Fitting a nanobody to the acetophenone carboxylase beta subunit

A single tyrosine supplies the only aromatic ring at this site on the acetophenone carboxylase beta subunit of Aromatoleum aromaticum. It sits on a strand, just ahead of a loop that runs from proline to glutamine.

The target sequence: MYERIRFTEYLDLDLNDEHWYCHDCGTKLISARESYKKGCLVAERRPHEIHNPVIEGEYSFAPDENWVRILEFYCPGCTRQIETEYLPPGHPITVDIEVDIDSLKARLKKGVIVIKDGKLTKPEAEVLA

The starting binder, a 122-residue nanobody: EVQVVESGGGLVQPGGSLRLSCAASGFTFSSSRTKMGWYRQAPGNQHERVAIIIGDDVTYYPDSVKGRFTISRDNAKNTGYLQMNSLKSEDTAVYYCATGRLSKDGYDPDYWGQGTQVTVSS

Co-folded model of the target and the binder:
């Protein structure tokens, strides 16, 4: 029976069922063998805070501030914003958190790491001796 | 004073269809950071998310309804919809519309309707 592991302010991992969870509302997102981003609602934003394109007069340039891809990832349960990603146009969404679940469980079983207060940490110094 | 009112519930046979409507006043669906969702609760259960829309086109459906339910909104009428097709007895529940702006605090939608009963029975 594993304590849940907090990976970010808004993201938990439960090794008992191997899923990502929203920390705020407890919604099950997706298998932890996948990127948590695939379990989120995704909204793509443009930096449109200032200027509408003007088509009279020559607006020959694409909006200059639109060369960035802005992605927002939300919990489907409570719509907490779990992550924001800024990328070059056309760049695929990244996998910023990837966990080898089998290896993690093996290391926990061996006591090489432990879960303390919801965090992966080294055991207290008792190794050798 | 924001008000959210559902309508369109009723009794339907398995395999049938219903379209629920969600009329909002005092709140506008037009922002890309406006969320609207449909939730349902059967007796003895926690409420379940059945469809979410953010802005005009970012949608979510759980596997239990994916392919059968479609959420949409009509910004001119300030009204959201849930088209429910191929209804099953397990879809029987009170359906709630909920809406609000996206916020970093992660709360449930701020404004909820009173619910509309959907009963799927042969």
């Amino acid at each position: 029976m594993y304590e849940r592991i907090r990976f970010t302010e808004y993201l938990d991992l439960d090794l008992n069922d191997e899923h990502w969870y929203c920390h705020d509302c407890g919604t099950k997102l997706i298998s932890a063998r996948e990127s948590y981003k695939k379990g989120c609602l995704v909204a793509e934003r443009r930096p449109h805070e200032i200027h509408n394109p003007v088509i009279e007069g020559e607006y020959s340039f694409a909006p200059d501030e639109n060369w960035v891809r802005i992605l927002e990832f939300y919990c489907p349960g409570c719509t907490r914003q779990i992550e924001t990603e800024y990328l070059p146009p056309g760049h695929p969404i990244t996998v910023d958190i990837e966990v080898d679940i089998d290896s993690l469980k093996a290391r926990l079983k061996k006591g090489v790491i432990v879960i303390k207060d919801g965090k992966l940490t080294k055991p207290e110094a008792e190794v050798l001796a | 004073e924001v008000q959210v009112v559902e309508s369109g519930g009723g009794l339907v046979q398995p395999g049938g269809s219903l379209r629920l409507s969600c009329a909002a006043s005092g709140f506008t669906f037009s922002s890309s950071r406006t969320k609207m969702g449909w939730y349902r609760q059967a007796p003895g259960n926690q409420h379940e998310r059945v469809a979410i829309i953010i802005g005009d086109d970012v949608t979510y459906y759980p596997d239990s309804v994916k392919g059968r339910f479609t959420i949409s909104r009509d910004n001119a009428k300030n009204t959201g919809y849930l088209q429910m097709n191929s209804l099953k007895s397990e879809d029987t529940a009170v359906y709630y519309c909920a809406t609000g702006r996206l916020s970093k605090d992660g709360y449930d939608p701020d404004y909820w309707g009173q619910g509309t009963q959907v009963t799927v029975s042969s």

Numbering runs sequentially along each chain, and CDR1 to CDR3 are the nanobody's variable loops. Every structure and outcome here is a computer prediction, with nothing measured. Each mutant is compared with the reference, the best design so far, which at first is the starting binder.

Q: K104P replaces a CDR3 lysine whose contacts are unknown, since the starting binder cannot be placed reliably on the target. Is this version predicted to be a better binder?

A: No, a poorer one. Proline restricts the backbone and removes a charge, but this mutant's placement is also uncertain, so the cause is unclear.

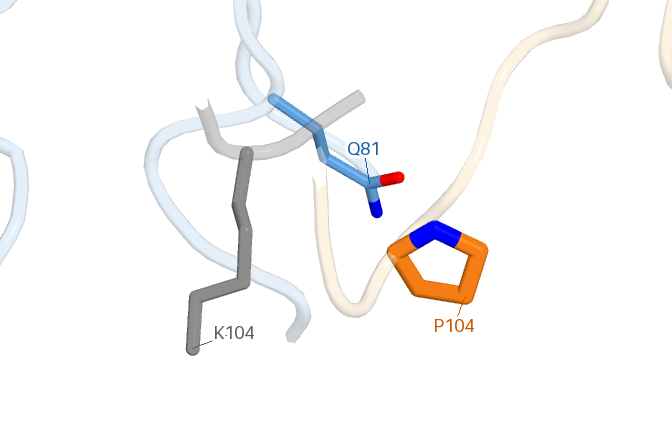
K104P near target Gln81, with the old binder laid onto the new pose, the old side chain gray, the new one orange and the target residue blue. Throughout, dashed lines are the polar contacts of just the one model drawn; the text goes by what most predictions agree on, which may be fewer bonds.

Q: Do K35R in CDR1 and V58M in CDR2, both at positions without trustworthy contacts, make a better binder?

A: No, a worse one by prediction. Both side chains grow while keeping their general character, and no dependable pose emerges to explain the drop.

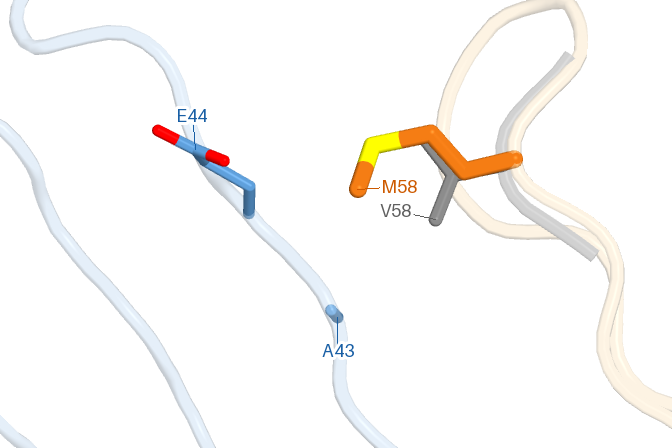
V58M near target Ala43 and Glu44, with the old binder overlaid on the new pose.

Q: Binder Val58 and CDR3's Asp108 have no established partners. If we swap in V58I and D108W, does the binder hold on any differently?

A: Yes, it is predicted to lose hold. The extra hydrophobic bulk leaves its position on the target unresolved.

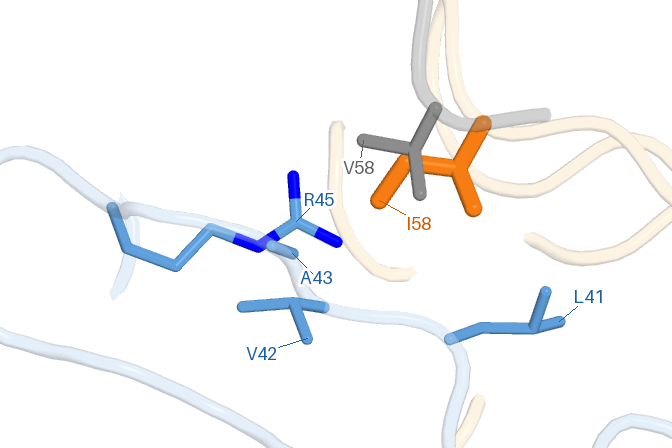
V58I with target Leu41, Val42, Ala43 and Arg45.

Q: Y60I removes a CDR2 aromatic ring and L102I shifts a branch point in CDR3, where neither old residue has reliable contacts. How does this mutant stack up?

A: Behind the reference in predicted binding. Its pose is too uncertain to show why.

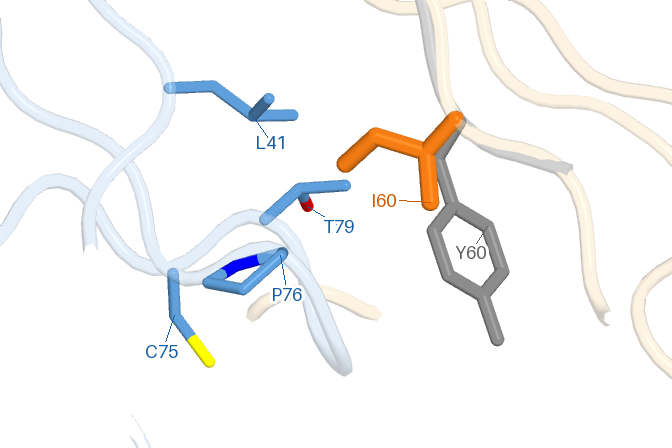
Y60I near target Leu41, Pro76 and Thr79, with the old binder overlaid on the new pose.

Q: I54V trims a CDR2 side chain and G106W adds a large ring to CDR3, again with no known contacts beforehand. Is that bad news for binding?

A: Yes, predicted binding suffers. Losing glycine may restrict the loop, but there is no credible complex in which to check.

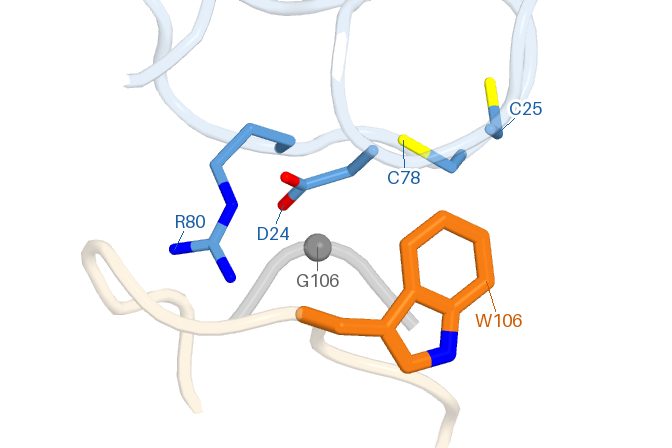
G106W with target Asp24, Cys25, Cys78 and Arg80.

Q: V58S puts a small hydroxyl side chain in CDR2, and S103T adds a methyl group in CDR3. Neither old residue has a defined partner. Is this version the better binder?

A: Yes, it is predicted to be far better, and it becomes the reference. The binder now has a well-defined pose. Its Ser58 rests against target Val42 and hydrogen bonds to that residue's backbone, while Thr103 only grazes target Tyr74, Thr79 and Gln81. Valine's side chain cannot form such a bond, which makes serine the likelier contributor, though the two substitutions arrive together.

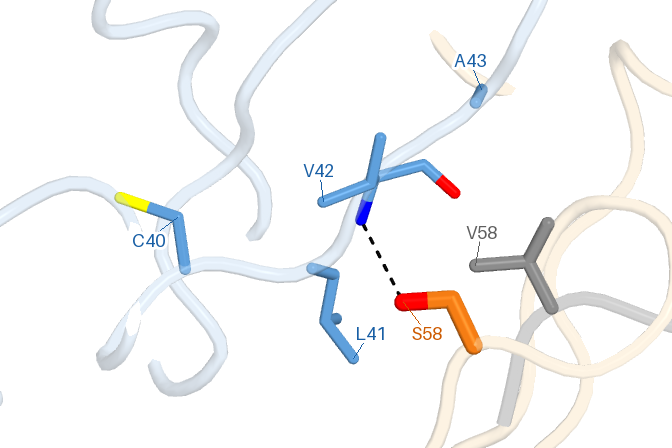
V58S with target Cys40, Leu41, Val42 and Ala43.

Q: Binder Ser58 bonds to target Val42, and the backbone of Lys104 bonds to target Arg80 and Gln81. Do S58V and K104R make a better binder?

A: No, a far worse one in the prediction, and the pose becomes unreliable again. Arginine keeps the positive charge, so suspicion falls on the lost serine hydroxyl.

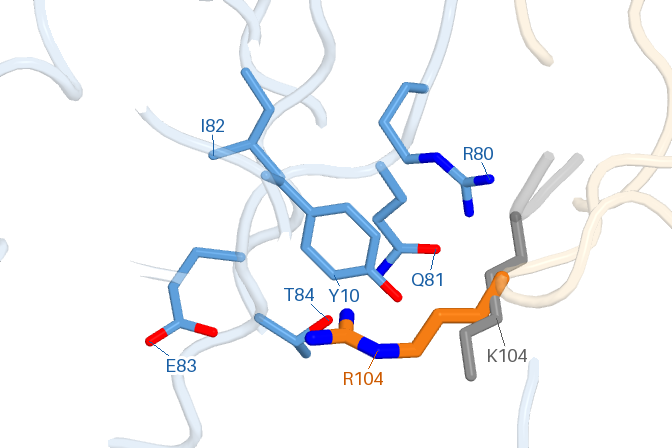
K104R with target Tyr10 and Arg80 through Thr84.

Q: In CDR2, Asp56 has no lasting target contact, while Ser58 holds target Val42. If we swap in D56R and S58V, does the grip change?

A: Yes, the modelled grip weakens greatly, and no clear pose remains. Both mutants that restore valine fall sharply, which points to Ser58 without isolating it.

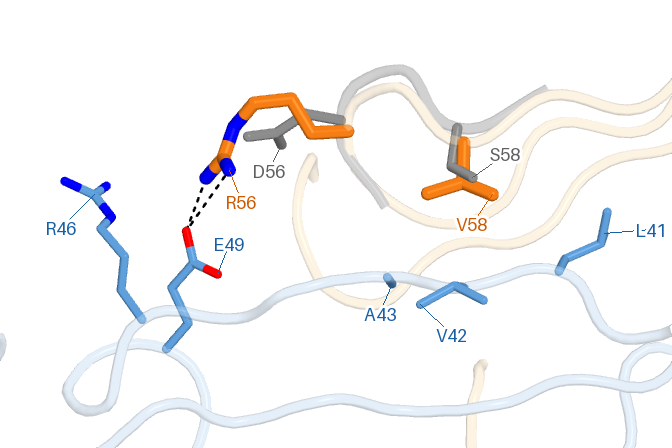
S58V and D56R near target Leu41, Val42, Arg46 and Glu49, with the old binder overlaid on the new pose.

Q: K104P and Y107G replace CDR3 residues that bond through their backbones, Lys104 to target Arg80 and Gln81, and Tyr107 to target Cys78. How does the pair stack up?

A: Ahead in predicted binding, so both substitutions join the reference. Pro104 and Gly107 keep those bonds, although binder Tyr60 loses touch with target Leu41. Proline's rigidity and glycine's freedom may help the loop adopt its bound shape. K104P alone does worse in the starting binder, so either the glycine or the changed background may matter.

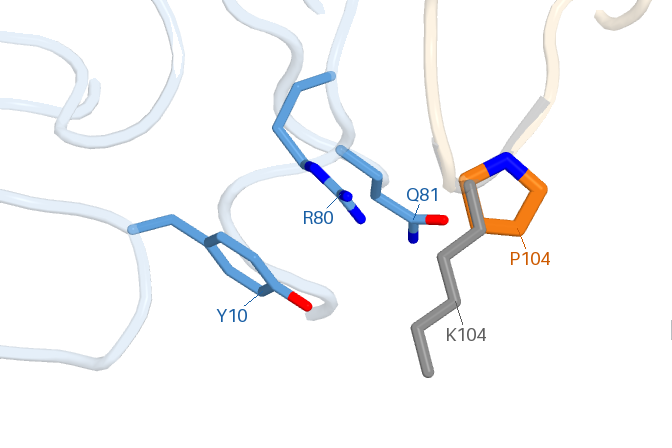
K104P with target Tyr10, Arg80 and Gln81.

Q: P104Q replaces that proline, whose backbone bonds to target Arg80 and Gln81. Frankly, is this bad news for binding?

A: No, the prediction is neutral, and proline stays. Gln104 makes the same backbone bonds, which probably explains the tolerance. Elsewhere, CDR1 gains contacts with target Glu44 and Arg45, while binder Ile52 leaves target Leu41.

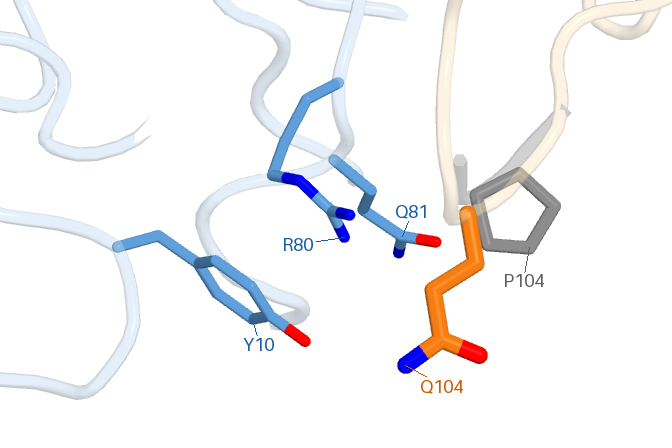
P104Q with target Tyr10, Arg80 and Gln81.

Q: Tyr60 in CDR2 lies against target Pro76. Is the Y60N version a better binder than the reference?

A: Yes, it is predicted to be better, and it becomes the new reference. Asn60 touches both Leu41 and Pro76 on the target. Binder Ile52 and framework Arg49 also settle against Pro76, with Arg49 giving up target Gly77. Removing the bulky ring may let these neighbours fit more closely around the proline.

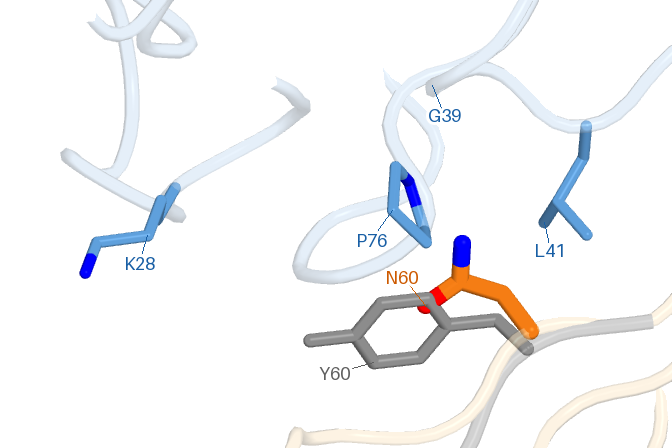
Y60N with target Lys28, Gly39, Leu41 and Pro76.

Q: Binder Asp56 has no regular partner, while Asp105 in CDR3 forms a salt bridge with target Arg80. Do D56S and D105K make a better binder?

A: No, predicted binding is about the same, and the reference stands. Lys105 loses the salt bridge but lies against Arg80 despite their like charges. Its long, flexible side chain may keep the charged tips apart.

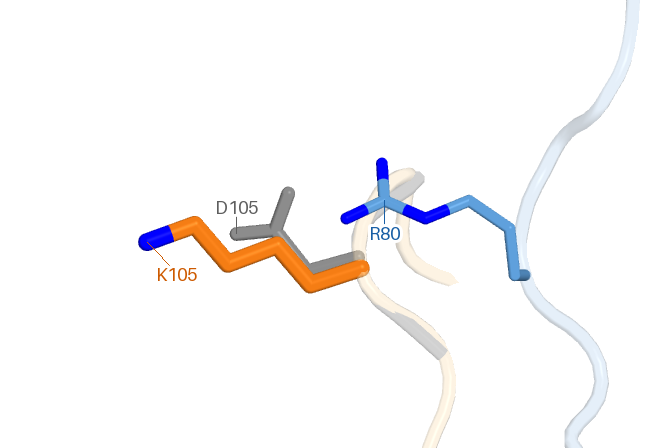
D105K with target Arg80.

Q: S30G changes a CDR1 serine with no steady contact, and D105K again replaces the partner of target Arg80. If we swap in both, does the binder hold on differently?

A: Not really, the predicted hold is as before. Lys105 rests against Arg80, and binder Ser32 loses its bond to target Glu49. New contacts with target Asn52, Val54 and Ile55 may offset the losses.

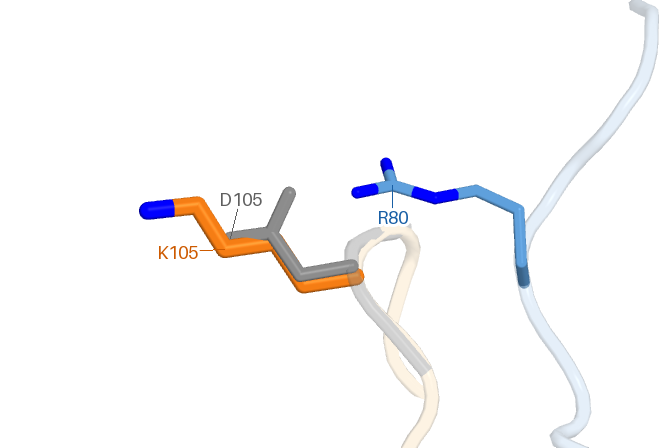
D105K beside target Arg80.

Q: How does D105K alone, replacing the aspartate paired with target Arg80, stack up against the reference?

A: Roughly level in computed binding. Lys105 only brushes Arg80, and contacts from binder Ser32 to target Glu49 and binder Ile52 to target Pro76 drop away. With the substitution isolated, the salt bridge appears to add little, perhaps because water competes for both charges.

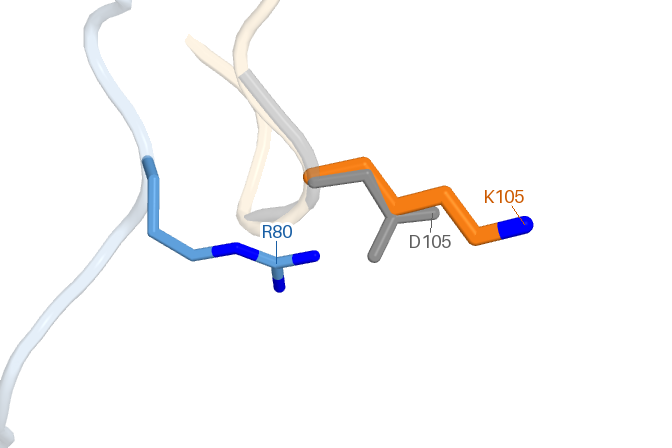
Target Arg80 and the binder substitution D105K.

Q: Binder Ser58 bonds to the backbone of target Val42, and Thr103 skims target Tyr74, Thr79 and Gln81. Are S58E and T103L bad news?

A: Yes, predicted binding suffers. Glu58 still bonds to Val42, and Leu103 makes only glancing contact with Tyr74 and Thr79. The binder's Ser32 bond to target Glu49 and its Asp105 salt bridge disappear, but both are also lost in neutral mutants. The larger side chains may fit less comfortably, though the contacts do not settle it.

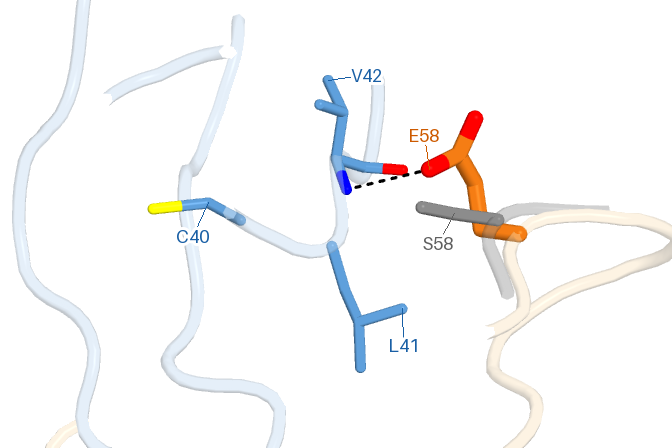
S58E with target Cys40, Leu41 and Val42.

Q: D56S alone removes a CDR2 charge that has no consistent target partner. Is this version the better binder?

A: No, the two are predicted to be on par. Ser56 finds no partner either, which probably explains the indifference. Binder Arg49 shifts from target Pro76 to Gly77, and binder Ile52 leaves Pro76, at no evident cost.

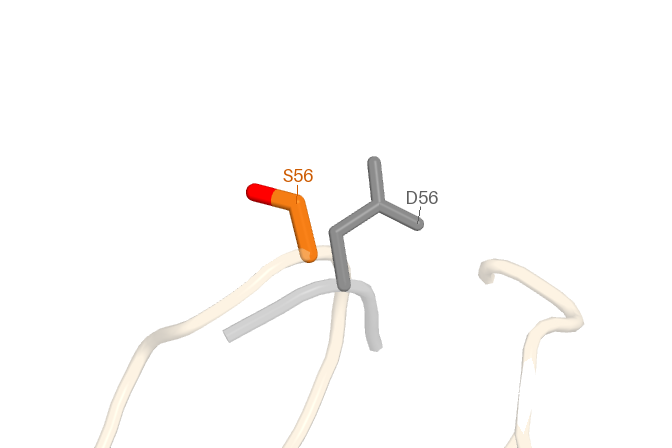
D56S, with no target residue near enough to draw.

Q: Thr59 in CDR2 lightly touches target Leu41, and Leu102 in CDR3 nestles against target Tyr74 and Thr79. Do T59L and L102T make a better binder?

A: No, a worse one by prediction. Leu59 remains marginal, while Thr102 touches and hydrogen bonds to Tyr74 but no longer reaches Thr79. Binder Lys35 also loses its packing against target Thr79, as does binder Ile52 against target Leu41. The new polar bond may not repay the lost packing, though either substitution could be responsible.

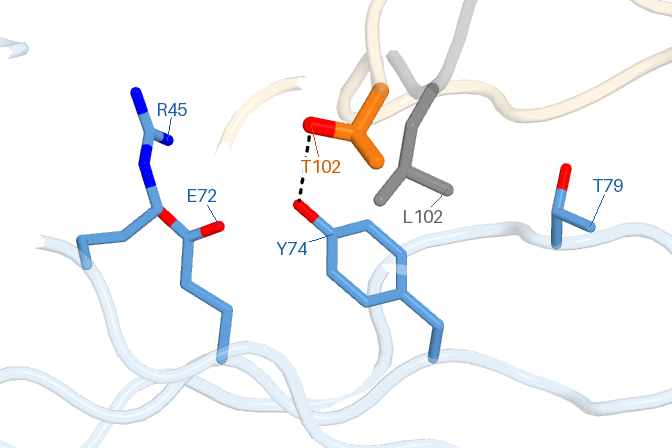
L102T with target Arg45, Glu72, Tyr74 and Thr79.

Q: Binder Asn60 touches target Leu41 and Pro76, and Pro104 bonds through its backbone to target Arg80 and Gln81. If we swap in N60M and P104H, does the hold change?

A: Not really, the modelled hold is much the same. Those contacts persist, Met60 extends to target Gly39 and Cys40, and His104 meets target Tyr10 and Gln81 and adds a bond to Arg80. Binder Arg49 and Ile52 no longer press against target Pro76, which may cancel any gain.

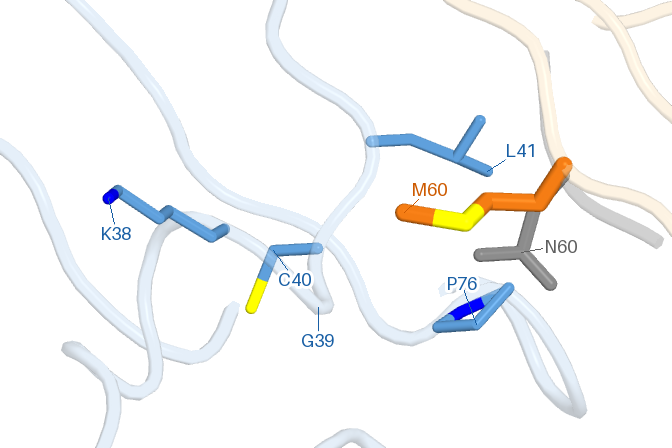
N60M with target Lys38 through Leu41, and Pro76.

Q: P104R and P109F replace two CDR3 prolines, the first bonded to target Arg80 and Gln81, the second without lasting contact. Honestly, is that bad news for binding?

A: No, it is predicted to be neutral. Arg104 keeps the backbone bonds, and Phe109 finds no steady partner. Arginine's acceptability here further suggests that valine causes the earlier drop with S58V and K104R, although the backgrounds differ.

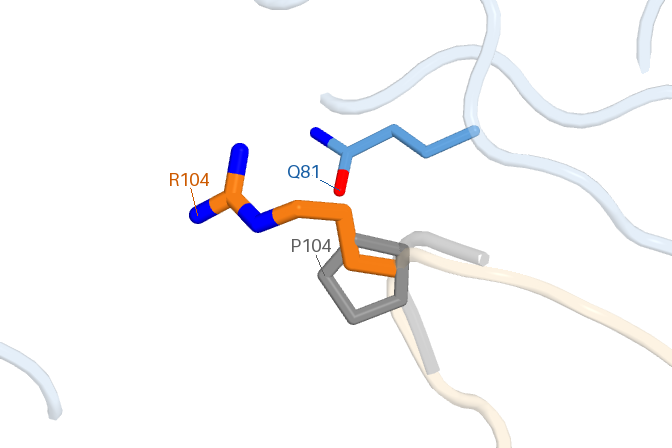
P104R with target Gln81.

The best design overall carries V58S, Y60N, S103T, K104P and Y107G. It has a confidently modelled interface and is predicted to bind far better than the starting nanobody.

Its sequence: EVQVVESGGGLVQPGGSLRLSCAASGFTFSSSRTKMGWYRQAPGNQHERVAIIIGDDSTNYPDSVKGRFTISRDNAKNTGYLQMNSLKSEDTAVYYCATGRLTPDGGDPDYWGQGTQVTVSS

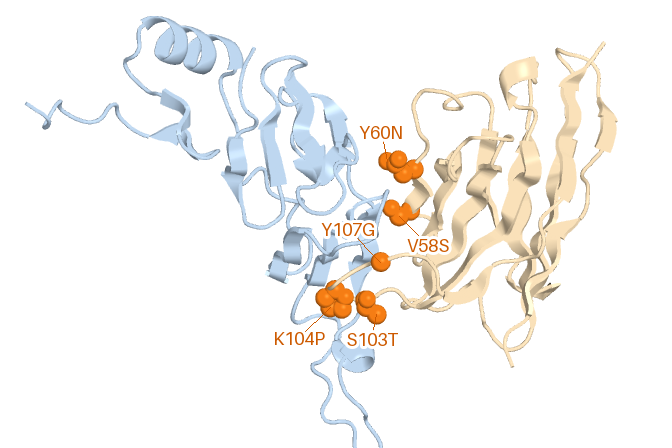
The whole final complex, with the target pale blue, the binder pale orange and side chains that differ from the start as orange spheres.

The predictions favor a binder that holds this target with both CDR2 and CDR3. In CDR2, they favor a small hydrogen-bonding side chain at 58, facing the backbone of target Val42. Binder Ile52, Ile54 and Asn60 cover the hydrophobic surface formed by target Leu41, Tyr74 and Pro76. At 60, asparagine is preferred to tyrosine, and flexible methionine appears acceptable.

In CDR3, they favor a leucine at 102 against target Tyr74 and Thr79, and a backbone that bonds to target Arg80 and Gln81 from position 104 and to target Cys78 from 107. With Gly107 in place, several side chains serve at 104, and even a charge reversal at 105 is tolerated. CDR1 adds polar contacts, from Ser32 to target Arg45 and Glu49 and from Lys35 to target Thr79.

Above all, the predictions argue against valine at 58. They also discourage enlarging 58 and 103 together, or combining T59L with L102T, though all three warnings rest on paired substitutions. Extra contacts alone are no assurance of stronger predicted binding.